Binding a PadR-family regulator: design choices at a proline-rich, charged surface

How does a small protein hold a surface that is greasy in one place and charged in the next? The target is a PadR family transcriptional regulator from Streptomyces sp. NBC_01455, a member of a family of bacterial proteins that control gene expression.

Target sequence: MTNIRLTKPTIAVLEALLAATAEAPAWGLSICRDADLGPGTVYPILDRLAERGWVTSREETGPHPGRPPRRFYELTGAGRQQVKSALQVRRTRRFGMGLAGGAS

The site offers Trp27, Leu29 and Pro39 as greasy ground, with Tyr43 beside them adding a hydroxyl group. Asp47 carries negative charge. Across the site, a loop holds Pro68 and Pro69 among the positive Arg67 and Arg70. A binder must cover the greasy parts and also answer the charges.

The binder is a helical miniprotein of 92 residues.

Starting binder: MLEEVLDGFPELSAEDQRKLKRFLKEVFALMIRNYRRAGTRAARRRVRRKRQRKMDKLVLRNPDLEYFYQLFRRMSYRRFYRLAREFLAIHR

In silico complex, binder last:
Amino acid sequence: MTNIRLTKPTIAVLEALLAATAEAPAWGLSICRDADLGPGTVYPILDRLAERGWVTSREETGPHPGRPPRRFYELTGAGRQQVKSALQVRRTRRFGMGLAGGAS
Amino acid sequence: MLEEVLDGFPELSAEDQRKLKRFLKEVFALMIRNYRRAGTRAARRRVRRKRQRKMDKLVLRNPDLEYFYQLFRRMSYRRFYRLAREFLAIHR
Repeated sequence: MTNIRLTKPTIAVLEALLAATAEAPAWGLSICRDADLGPGTVYPILDRLAERGWVTSREETGPHPGRPPRRFYELTGAGRQQVKSALQVRRTRRFGMGLAGGAS
Repeated sequence: MLEEVLDGFPELSAEDQRKLKRFLKEVFALMIRNYRRAGTRAARRRVRRKRQRKMDKLVLRNPDLEYFYQLFRRMSYRRFYRLAREFLAIHR
């Protein structure tokens, strides 16, 4: 079973990860800001997503003077596919019958 | 206990030690005021949530503590309390 029901906070975290780019990589507090959620909500979501293989993380290796390293997060290919699937389901529900129906 | 948590990392700078000490003092004070006598599961759950909210506020104000926030959020109450006592005893 690879599909998991996505709560609103989880979708917000996934959307924040989708919006991250190589030039602006996501870390826990940046995800909090982008998703408008507190750390107590975001970090457990990231743990669950990583356990499922939808998210991967890496520790910062470049210079970080005066502070400990951060942890950066990225969607995996599986994670991206799950977000795409969830968004398509939401679009279908939005239109009621939601189908490209008869064009009439 | 602190050394075990930080094993394998470079030693903290003096600035990082001061930030960590302040973080632990604030959370430890909260724990003493609210948790020492919680006798029911519901009461203990409420104190855990208060601790979590305090930790969240502190890390948002001090993003450099994010590393320690992640370590501490997963610790049991007892282990975190012991760590805070050990750290504060050493670093007044």

Its helix 4 supplies most of the contacts, with help from helices 1 and 3. Every structure and every binding effect described here is a computer prediction, not a measurement.

1. The first round combines D16S, Q52N, L60E and E66F. On the binder, Leu60 in helix 3 packs against target Pro39, while Glu66 in helix 4 lies on Trp27, Leu29 and Tyr43 and hydrogen-bonds to Tyr43. Asp16 and Gln52 make only slight contact. Can position 60 take a charge while position 66 turns aromatic? The set is computed to be strongly unfavorable, and the starting design remains the running best. The model finds no reliable placement, so new contacts can't be read. A likely contributor is L60E, which sets a charge against greasy Pro39.

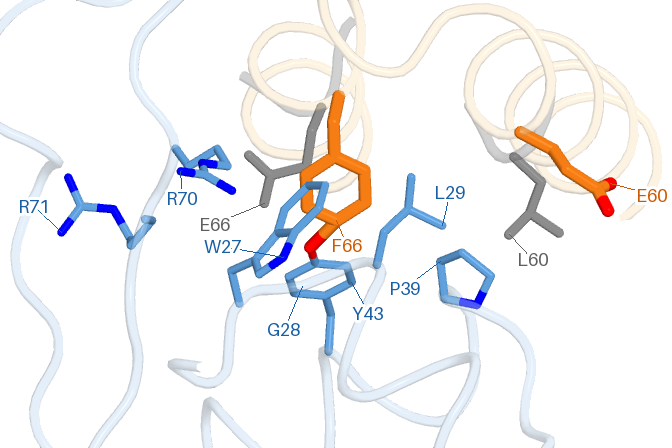
E66F and L60E, with the old side chains in gray, the new ones in orange and target residues Trp27, Leu29, Pro39 and Tyr43 among those in blue. Dashes in these pictures mark polar contacts in a single prediction; the description keeps to bonds found in a majority of the models.

2. Next come E11Q, L60M and R73F. Glu11, in helix 1, has no steady contact; Leu60 packs on Pro39; Arg73, in helix 4, packs on Tyr43 and forms a salt bridge with Asp47. What happens if an aromatic ring replaces that arginine? Predicted affinity is lower, and the running best stays. Gln11 now touches Pro68, Met60 keeps Pro39, and Phe73 rests on Tyr43 and Pro44, while Phe9 loses Pro69. The lost salt bridge probably matters, since a phenylalanine ring cannot answer Asp47's charge.

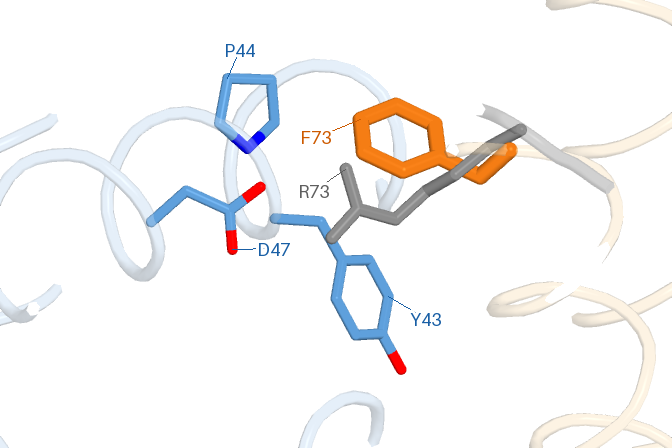
R73F beside target residues Tyr43, Pro44 and Asp47.

3. This round tries V59F, P63V, D64Q and F68K. Val59 in helix 3 packs on Leu29 and Pro39. In helix 4, Pro63 covers Leu29, Asp64 lies against Arg67, and Phe68 sits on Pro68. Would this surface accept a larger ring at 59 and a lysine at 68? The predicted effect is strongly negative, so nothing is carried forward. No dependable pose emerges. One plausible reason is charge: D64Q removes a negative group and F68K adds a positive one, close to a loop already rich in arginine.

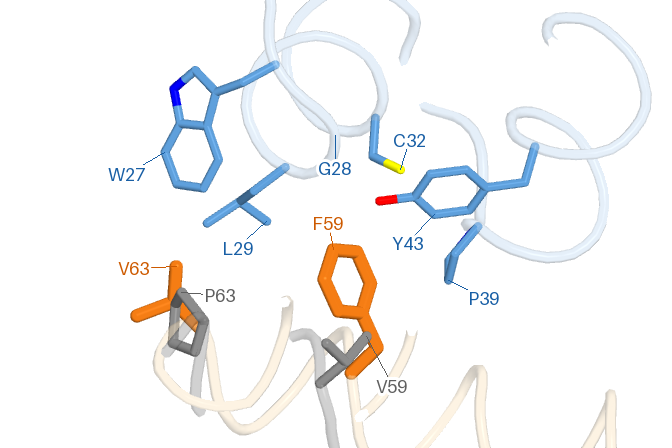
V59F and P63V near target residues Leu29, Pro39 and Tyr43.

4. Now D56Q, F68M and Y69V are made together. Asp56 in helix 3 packs on Pro39 and hydrogen-bonds to the backbone of Gly40; Phe68 covers Pro68; Tyr69 in helix 4 packs on both Pro39 and Tyr43. Can smaller or more flexible side chains do the work of two aromatic ones? The combination is computed to be far less favorable than the running best, which is kept. The modelled complex is too uncertain to show replacement contacts. Valine's small size, with no ring to lay on Pro39 and Tyr43, may be part of the problem.

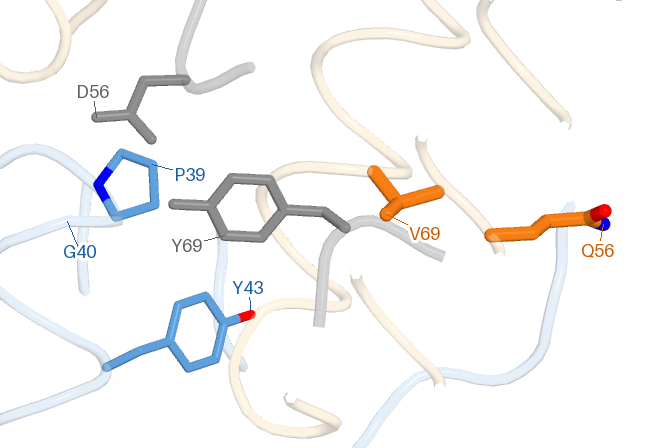
Y69V and D56Q around target residues Pro39, Gly40 and Tyr43.

5. D16R, P63A, E66S and F68T follow. Asp16, in helix 2, brushes Gly66, Arg67 and Pro68; Pro63 packs on Leu29; Glu66 reaches Trp27, Leu29 and Tyr43; Phe68 lies on Pro68. How much bulk can helix 4 give up? Predicted affinity is much lower, and the running best is unchanged. Again the binder has no trustworthy position. Three of the four new side chains are smaller than the old ones, which probably leaves the greasy patches poorly covered, though the round cannot say which loss counts most.

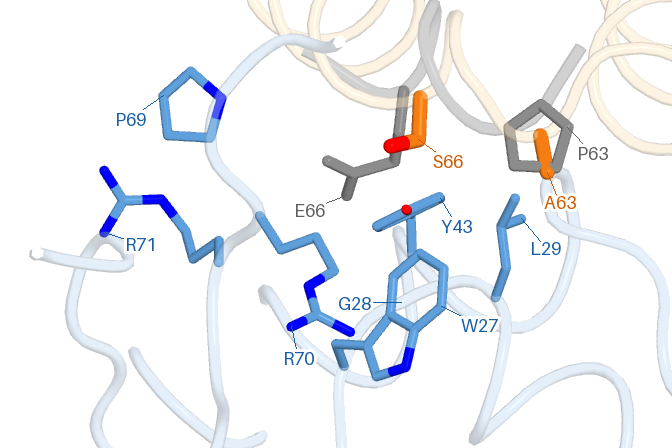
E66S and P63A near target residues Trp27, Leu29 and Tyr43.

6. Here the set is D16N, D64P, Y69K and R74P. Asp16 has its slight loop contact, Asp64 packs on Arg67, Tyr69 on Pro39 and Tyr43, and Arg74 pairs with Asp47. What might two new prolines do inside helix 4? The predicted effect is negative, and by a wide margin; the earlier design stands. No confident arrangement is left to inspect. Proline commonly disrupts a helix when placed within it, so the helix that carries most of the interface may itself be disturbed.

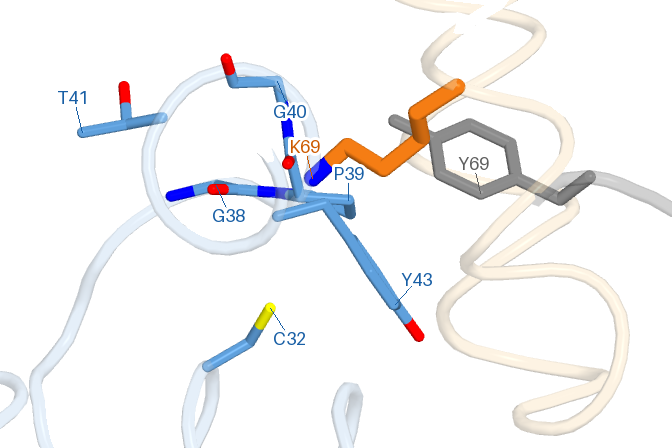
Y69K laid onto the earlier design's pose, near target residues Pro39, Gly40 and Tyr43.

7. E15L, Q52E and E66Q make a milder-looking set. Glu15 in helix 2 has no steady contact, Gln52 in helix 3 only grazes Gly40, and Glu66 packs on Trp27, Leu29 and Tyr43 with a hydrogen bond to Tyr43. Is glutamine, so close in shape to glutamate, a safe swap at 66? This set is computed to be highly unfavorable and is dropped. The binder's placement becomes unreliable. The contacts don't explain why, and the three mutations cannot be separated.

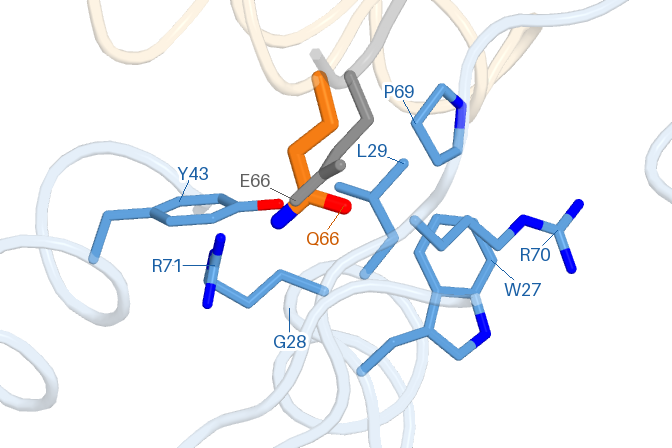
E66Q laid onto the earlier design's pose, near target residues Trp27, Leu29 and Tyr43.

8. The mutations are K19R, L60W and Q70Y. Lys19 in helix 2 has no steady contact, Leu60 packs on Pro39, and Gln70 in helix 4 packs on Tyr43 and hydrogen-bonds to Tyr73. Will two large aromatic side chains find more to hold? Predicted affinity is lower, so the running best remains. Trp60 does spread over Leu29, Cys32 and Pro39, but Tyr70 moves to Arg71, packing and hydrogen-bonding there. The loss of Gln70's contacts with Tyr43 and Tyr73 may outweigh what Trp60 gains.

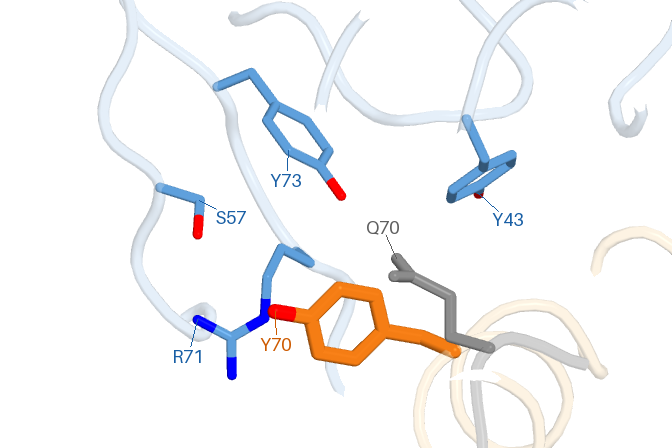
Q70Y near target residues Tyr43, Arg71 and Tyr73.

9. R36A, K50R, D56G and Q70E come together. Arg36 and Lys50 have no steady contact; Asp56 packs on Pro39 and hydrogen-bonds to Gly40's backbone; Gln70 packs on Tyr43 and bonds to Tyr73. Can 56 lose its side chain while 70 gains a charge? The predicted effect is strongly negative, and the set is not kept. Glu70 preserves both of Gln70's contacts, while Gly56 scarcely meets Pro39. Elsewhere, Phe9 loses Pro69, Val59 loses Pro39 and Pro63 loses Leu29. That wider loss of greasy packing fits the drop, but its source among the four is unclear.

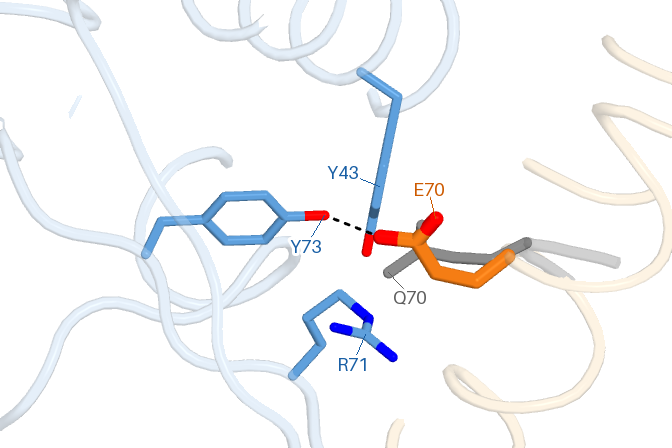
Q70E near target residues Tyr43, Arg71 and Tyr73.

10. D16A, D56M, F68Y and R73M are tried next. Asp16 grazes the arginine-proline loop, Asp56 holds Pro39 and Gly40, Phe68 covers Pro68, and Arg73 packs on Tyr43 while pairing with Asp47. Can methionine stand in for charged residues at two places? The round is computed to be far worse than the running best, which stays. With no settled pose, the new contacts are unknown. Met73 has no charge to offer Asp47, a likely cost, though not necessarily the only one.

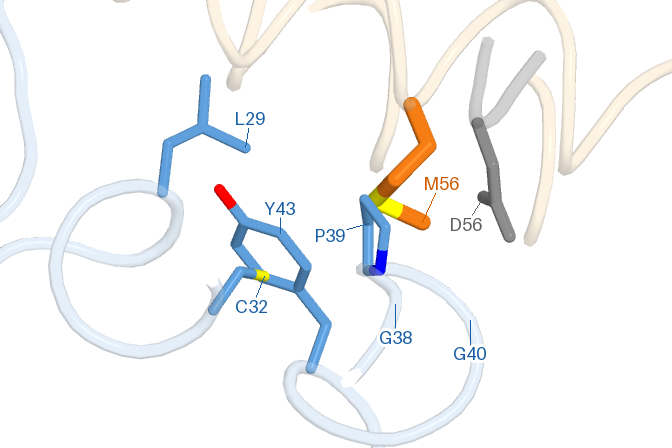
D56M laid onto the earlier design's pose, near target residues Leu29, Pro39 and Gly40.

11. D16Y, P63Y, E66I and Q70L add bulk and grease. The old residues are Asp16 with its light loop contact, Pro63 on Leu29, Glu66 on Trp27, Leu29 and Tyr43, and Gln70 on Tyr43 with a bond to Tyr73. Does more contact mean a better binder? Not here: predicted affinity is lower, and the running best holds. Tyr63 gains Trp27, Gly28 and Leu29, plus hydrogen bonds to Leu29's backbone and to Tyr43; Tyr16 packs on Arg67 and Pro68. Yet Ile66 and Leu70 touch only Tyr43, Val59 loses Leu29, Asp64 loses Arg67 and Tyr69 loses Pro39. The added bulk may push neighbors out of place.

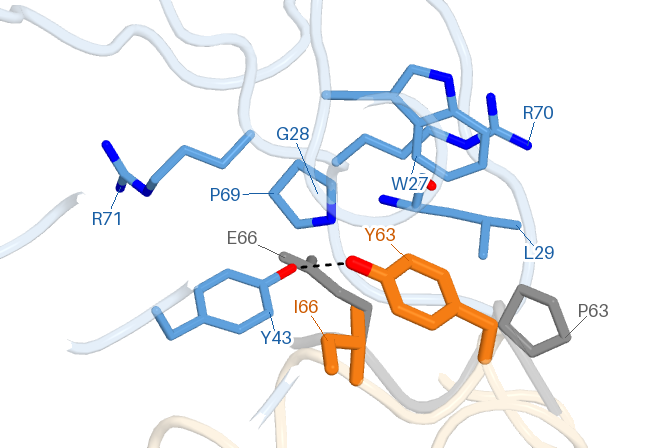
P63Y and E66I near target residues Trp27, Leu29 and Tyr43.

12. D56V, V59I and Y69F are small changes in size. Asp56 packs on Pro39 and bonds to Gly40's backbone, Val59 packs on Leu29 and Pro39, and Tyr69 on Pro39 and Tyr43. Is a hydroxyl at 69, or one extra carbon at 59, worth much? The set is computed to be strongly unfavorable, and the design does not change. Val56 still meets Pro39, Ile59 keeps only Leu29, and Phe69 retains both partners. The whole binder shifts and Phe9 leaves Pro69, but the surviving contacts don't account for so large a fall.

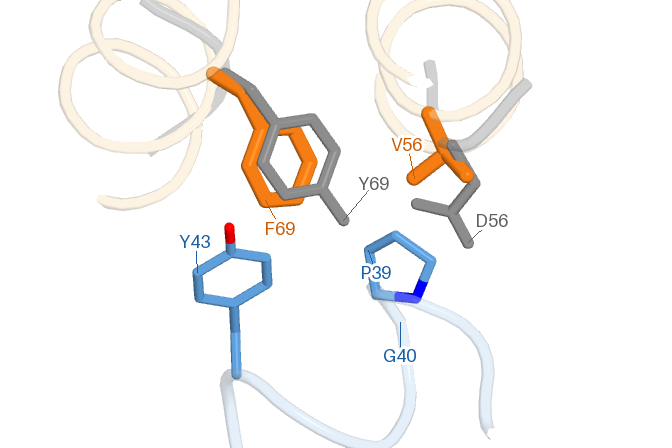
Y69F and D56V near target residues Pro39, Gly40 and Tyr43.

13. E15K, D16I, E66S and Y69F come next. Glu15 has no steady partner, Asp16 only a light touch on the loop, Glu66 spans Trp27, Leu29 and Tyr43, and Tyr69 covers Pro39 and Tyr43. Can serine fill glutamate's place at 66? Predicted affinity falls steeply, and the running best is retained. The model cannot place this variant with confidence. Serine is probably too short to cover what Glu66 covered, but the other mutations may contribute.

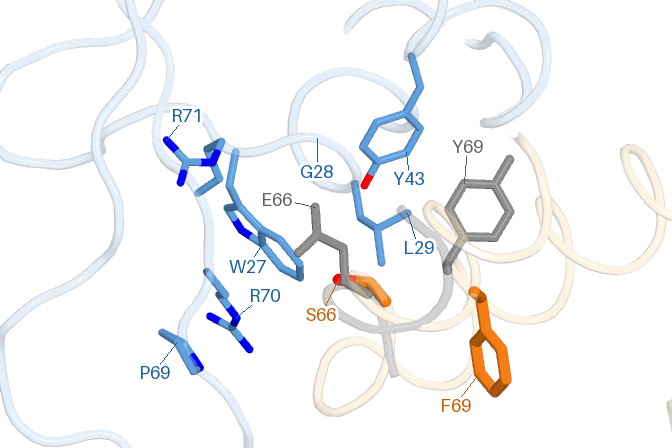
E66S and Y69F laid onto the earlier design's pose, near target residues Trp27, Leu29 and Tyr43.

14. Q52F, Y69F and Q70E form this round. Gln52 barely reaches Gly40, Tyr69 packs on Pro39 and Tyr43, and Gln70 packs on Tyr43 and bonds to Tyr73. Would a new ring at 52 make up for a hydroxyl lost at 69? The predicted effect is negative and large, so the set is set aside. The pose is again unreliable, and nothing in the contacts shows which mutation is to blame.

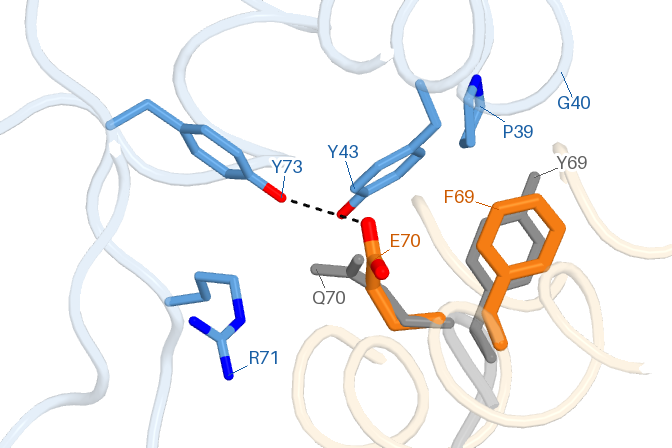
Q70E and Y69F near target residues Pro39, Tyr43 and Tyr73.

15. E11Q, L60F and I90A are combined. Glu11 has no steady contact, Leu60 packs on Pro39, and Ile90 in helix 5 is away from the target. Can changes mostly at the edges matter? This set is computed to be favorable, and all three mutations are carried forward in a new running best. Gln11 packs on Pro68, and its backbone hydrogen-bonds with Arg67's backbone. Phe60 has no steady contact, Ala90 none, and Phe9 loses Pro69. The new hold at 11 is the likeliest help, though the round does not isolate it.

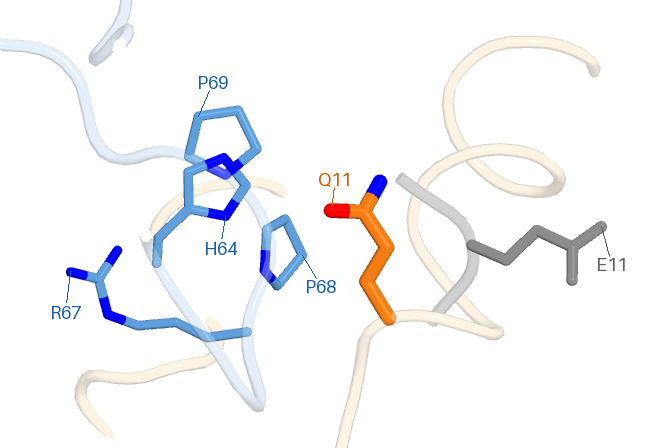
E11Q, with the old binder laid onto the new pose, near target residues Arg67, Pro68 and Pro69.

16. From this new design, D64E, Y69N and R73L are tried. Asp64 now packs on Arg67 and forms a salt bridge with Arg70; Tyr69 packs on Pro39 and Tyr43; Arg73 packs on Tyr43 and pairs with Asp47. If 64 keeps its charge, can 69 and 73 change? Predicted affinity is much lower, and the running best stays. No reliable pose appears. Leu73 cannot pair with Asp47, and Asn69 has no ring, so either loss could contribute.

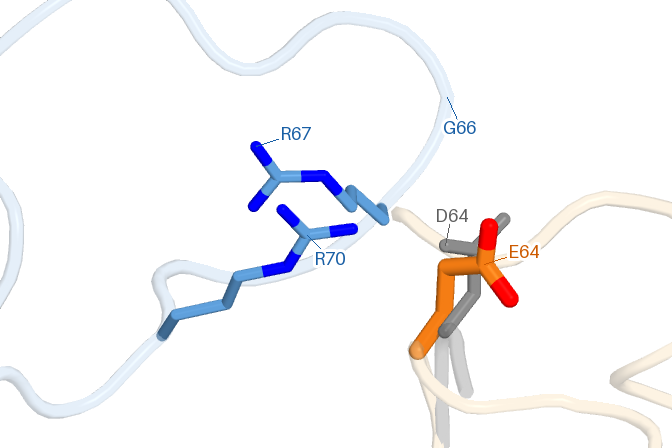
D64E laid onto the earlier design's pose, near target residues Gly66, Arg67 and Arg70.

17. Q11T, D56T, D64W and R74K follow. Gln11 holds Pro68 and Arg67, Asp56 packs on Pro39, Asp64 engages Arg67 and Arg70, and Arg74 pairs with Asp47. Can tryptophan replace the acid at 64, and lysine the arginine at 74? The outcome is computed to be highly unfavorable, so the design is left alone. Trp64 packs on Arg67 and Pro68, but Thr11 and Lys74 have no steady contact and Thr56 little. Pro63 moves from Leu29 to Pro68, while Leu12 and Phe68 both leave Pro68. Losing the charge pairs with Arg70 and Asp47 probably hurts.

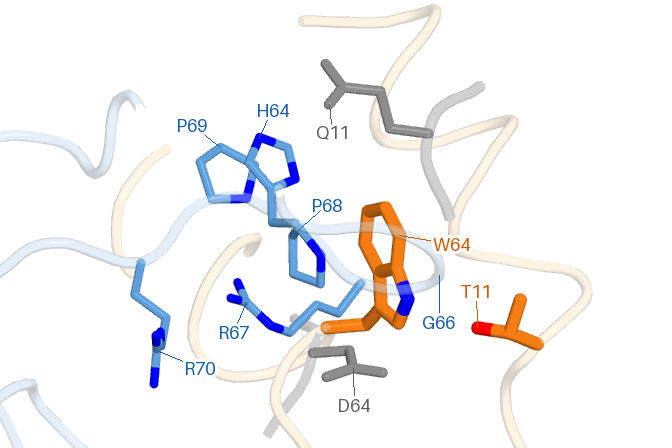
D64W and Q11T near target residues Arg67, Pro68 and Arg70.

18. D56G, F60M, E66V and Q70E are made together. Asp56 packs on Pro39, Phe60 has no steady contact, Glu66 packs on Trp27 and bonds to Tyr43, and Gln70 packs on Tyr43 and bonds to Tyr73. Can 66 turn greasy if 70 takes up the acid? The predicted effect is positive, and all four mutations are kept. Val66 packs on Trp27 and Leu29, Met60 on Cys32 and Pro39, and Glu70 packs on and hydrogen-bonds to Tyr43. Gly56 hardly meets Pro39, and Val59 loses it. Greasy side chains over greasy ground likely help, but no single mutation can claim the gain.

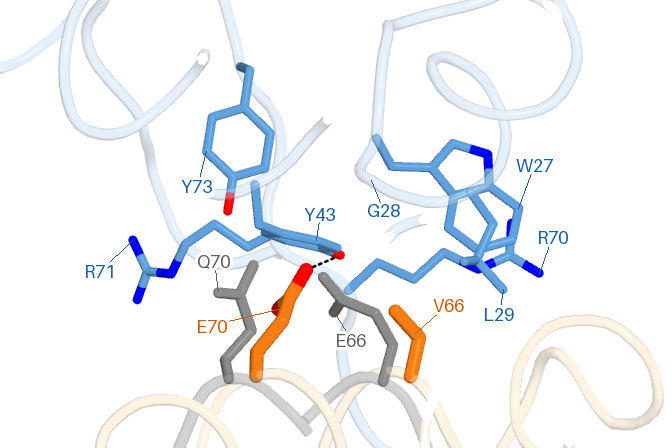
E66V and Q70E near target residues Trp27, Leu29 and Tyr43.

The last running best is the overall best, combining E11Q, D56G, L60M, E66V, Q70E and I90A.

Final binder: MLEEVLDGFPQLSAEDQRKLKRFLKEVFALMIRNYRRAGTRAARRRVRRKRQRKMGKLVMRNPDLVYFYELFRRMSYRRFYRLAREFLAAHR

Its predicted affinity is far higher than that of the starting design, and its modelled interface is confident.

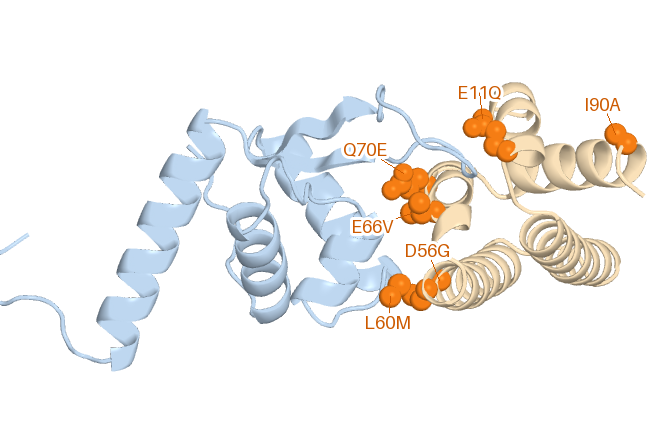
The whole final complex, with the target in pale blue, the binder in pale orange and the side chains that differ from the start as orange spheres.

What does this target want from a binder? The predictions favor a helix 4 that keeps Tyr69 on Pro39 and Tyr43, and Arg73 on Tyr43 and Asp47. Every set that replaces either one fares worse, even when Phe69 keeps the same contacts, although other mutations always come along. At 64, a short acid facing Arg67 is favored; glutamine, proline, glutamate and tryptophan all appear in losing sets. Pro63 on Leu29 and Phe68 on Pro68 are likewise best left alone on this evidence.

Position 66 seems to suit a modest greasy side chain: valine is in the final design, while phenylalanine, isoleucine, serine and glutamine appear only in sets that fall. Position 70 favors a polar side chain that can hydrogen-bond to Tyr43 or Tyr73. Glutamate there belongs to the best design but also to two poor sets, so its value may depend on its neighbors. The same caution applies to glycine at 56. At 60, methionine can cover Pro39, and a charge looks risky. At 11, glutamine can hold the loop at Arg67 and Pro68.

The predictions give reason to avoid prolines within helix 4, extra positive charge near the arginine loop, and bulk that gains contacts by displacing its neighbors. Because the mutations were tested in groups, the next useful question is what each one does alone.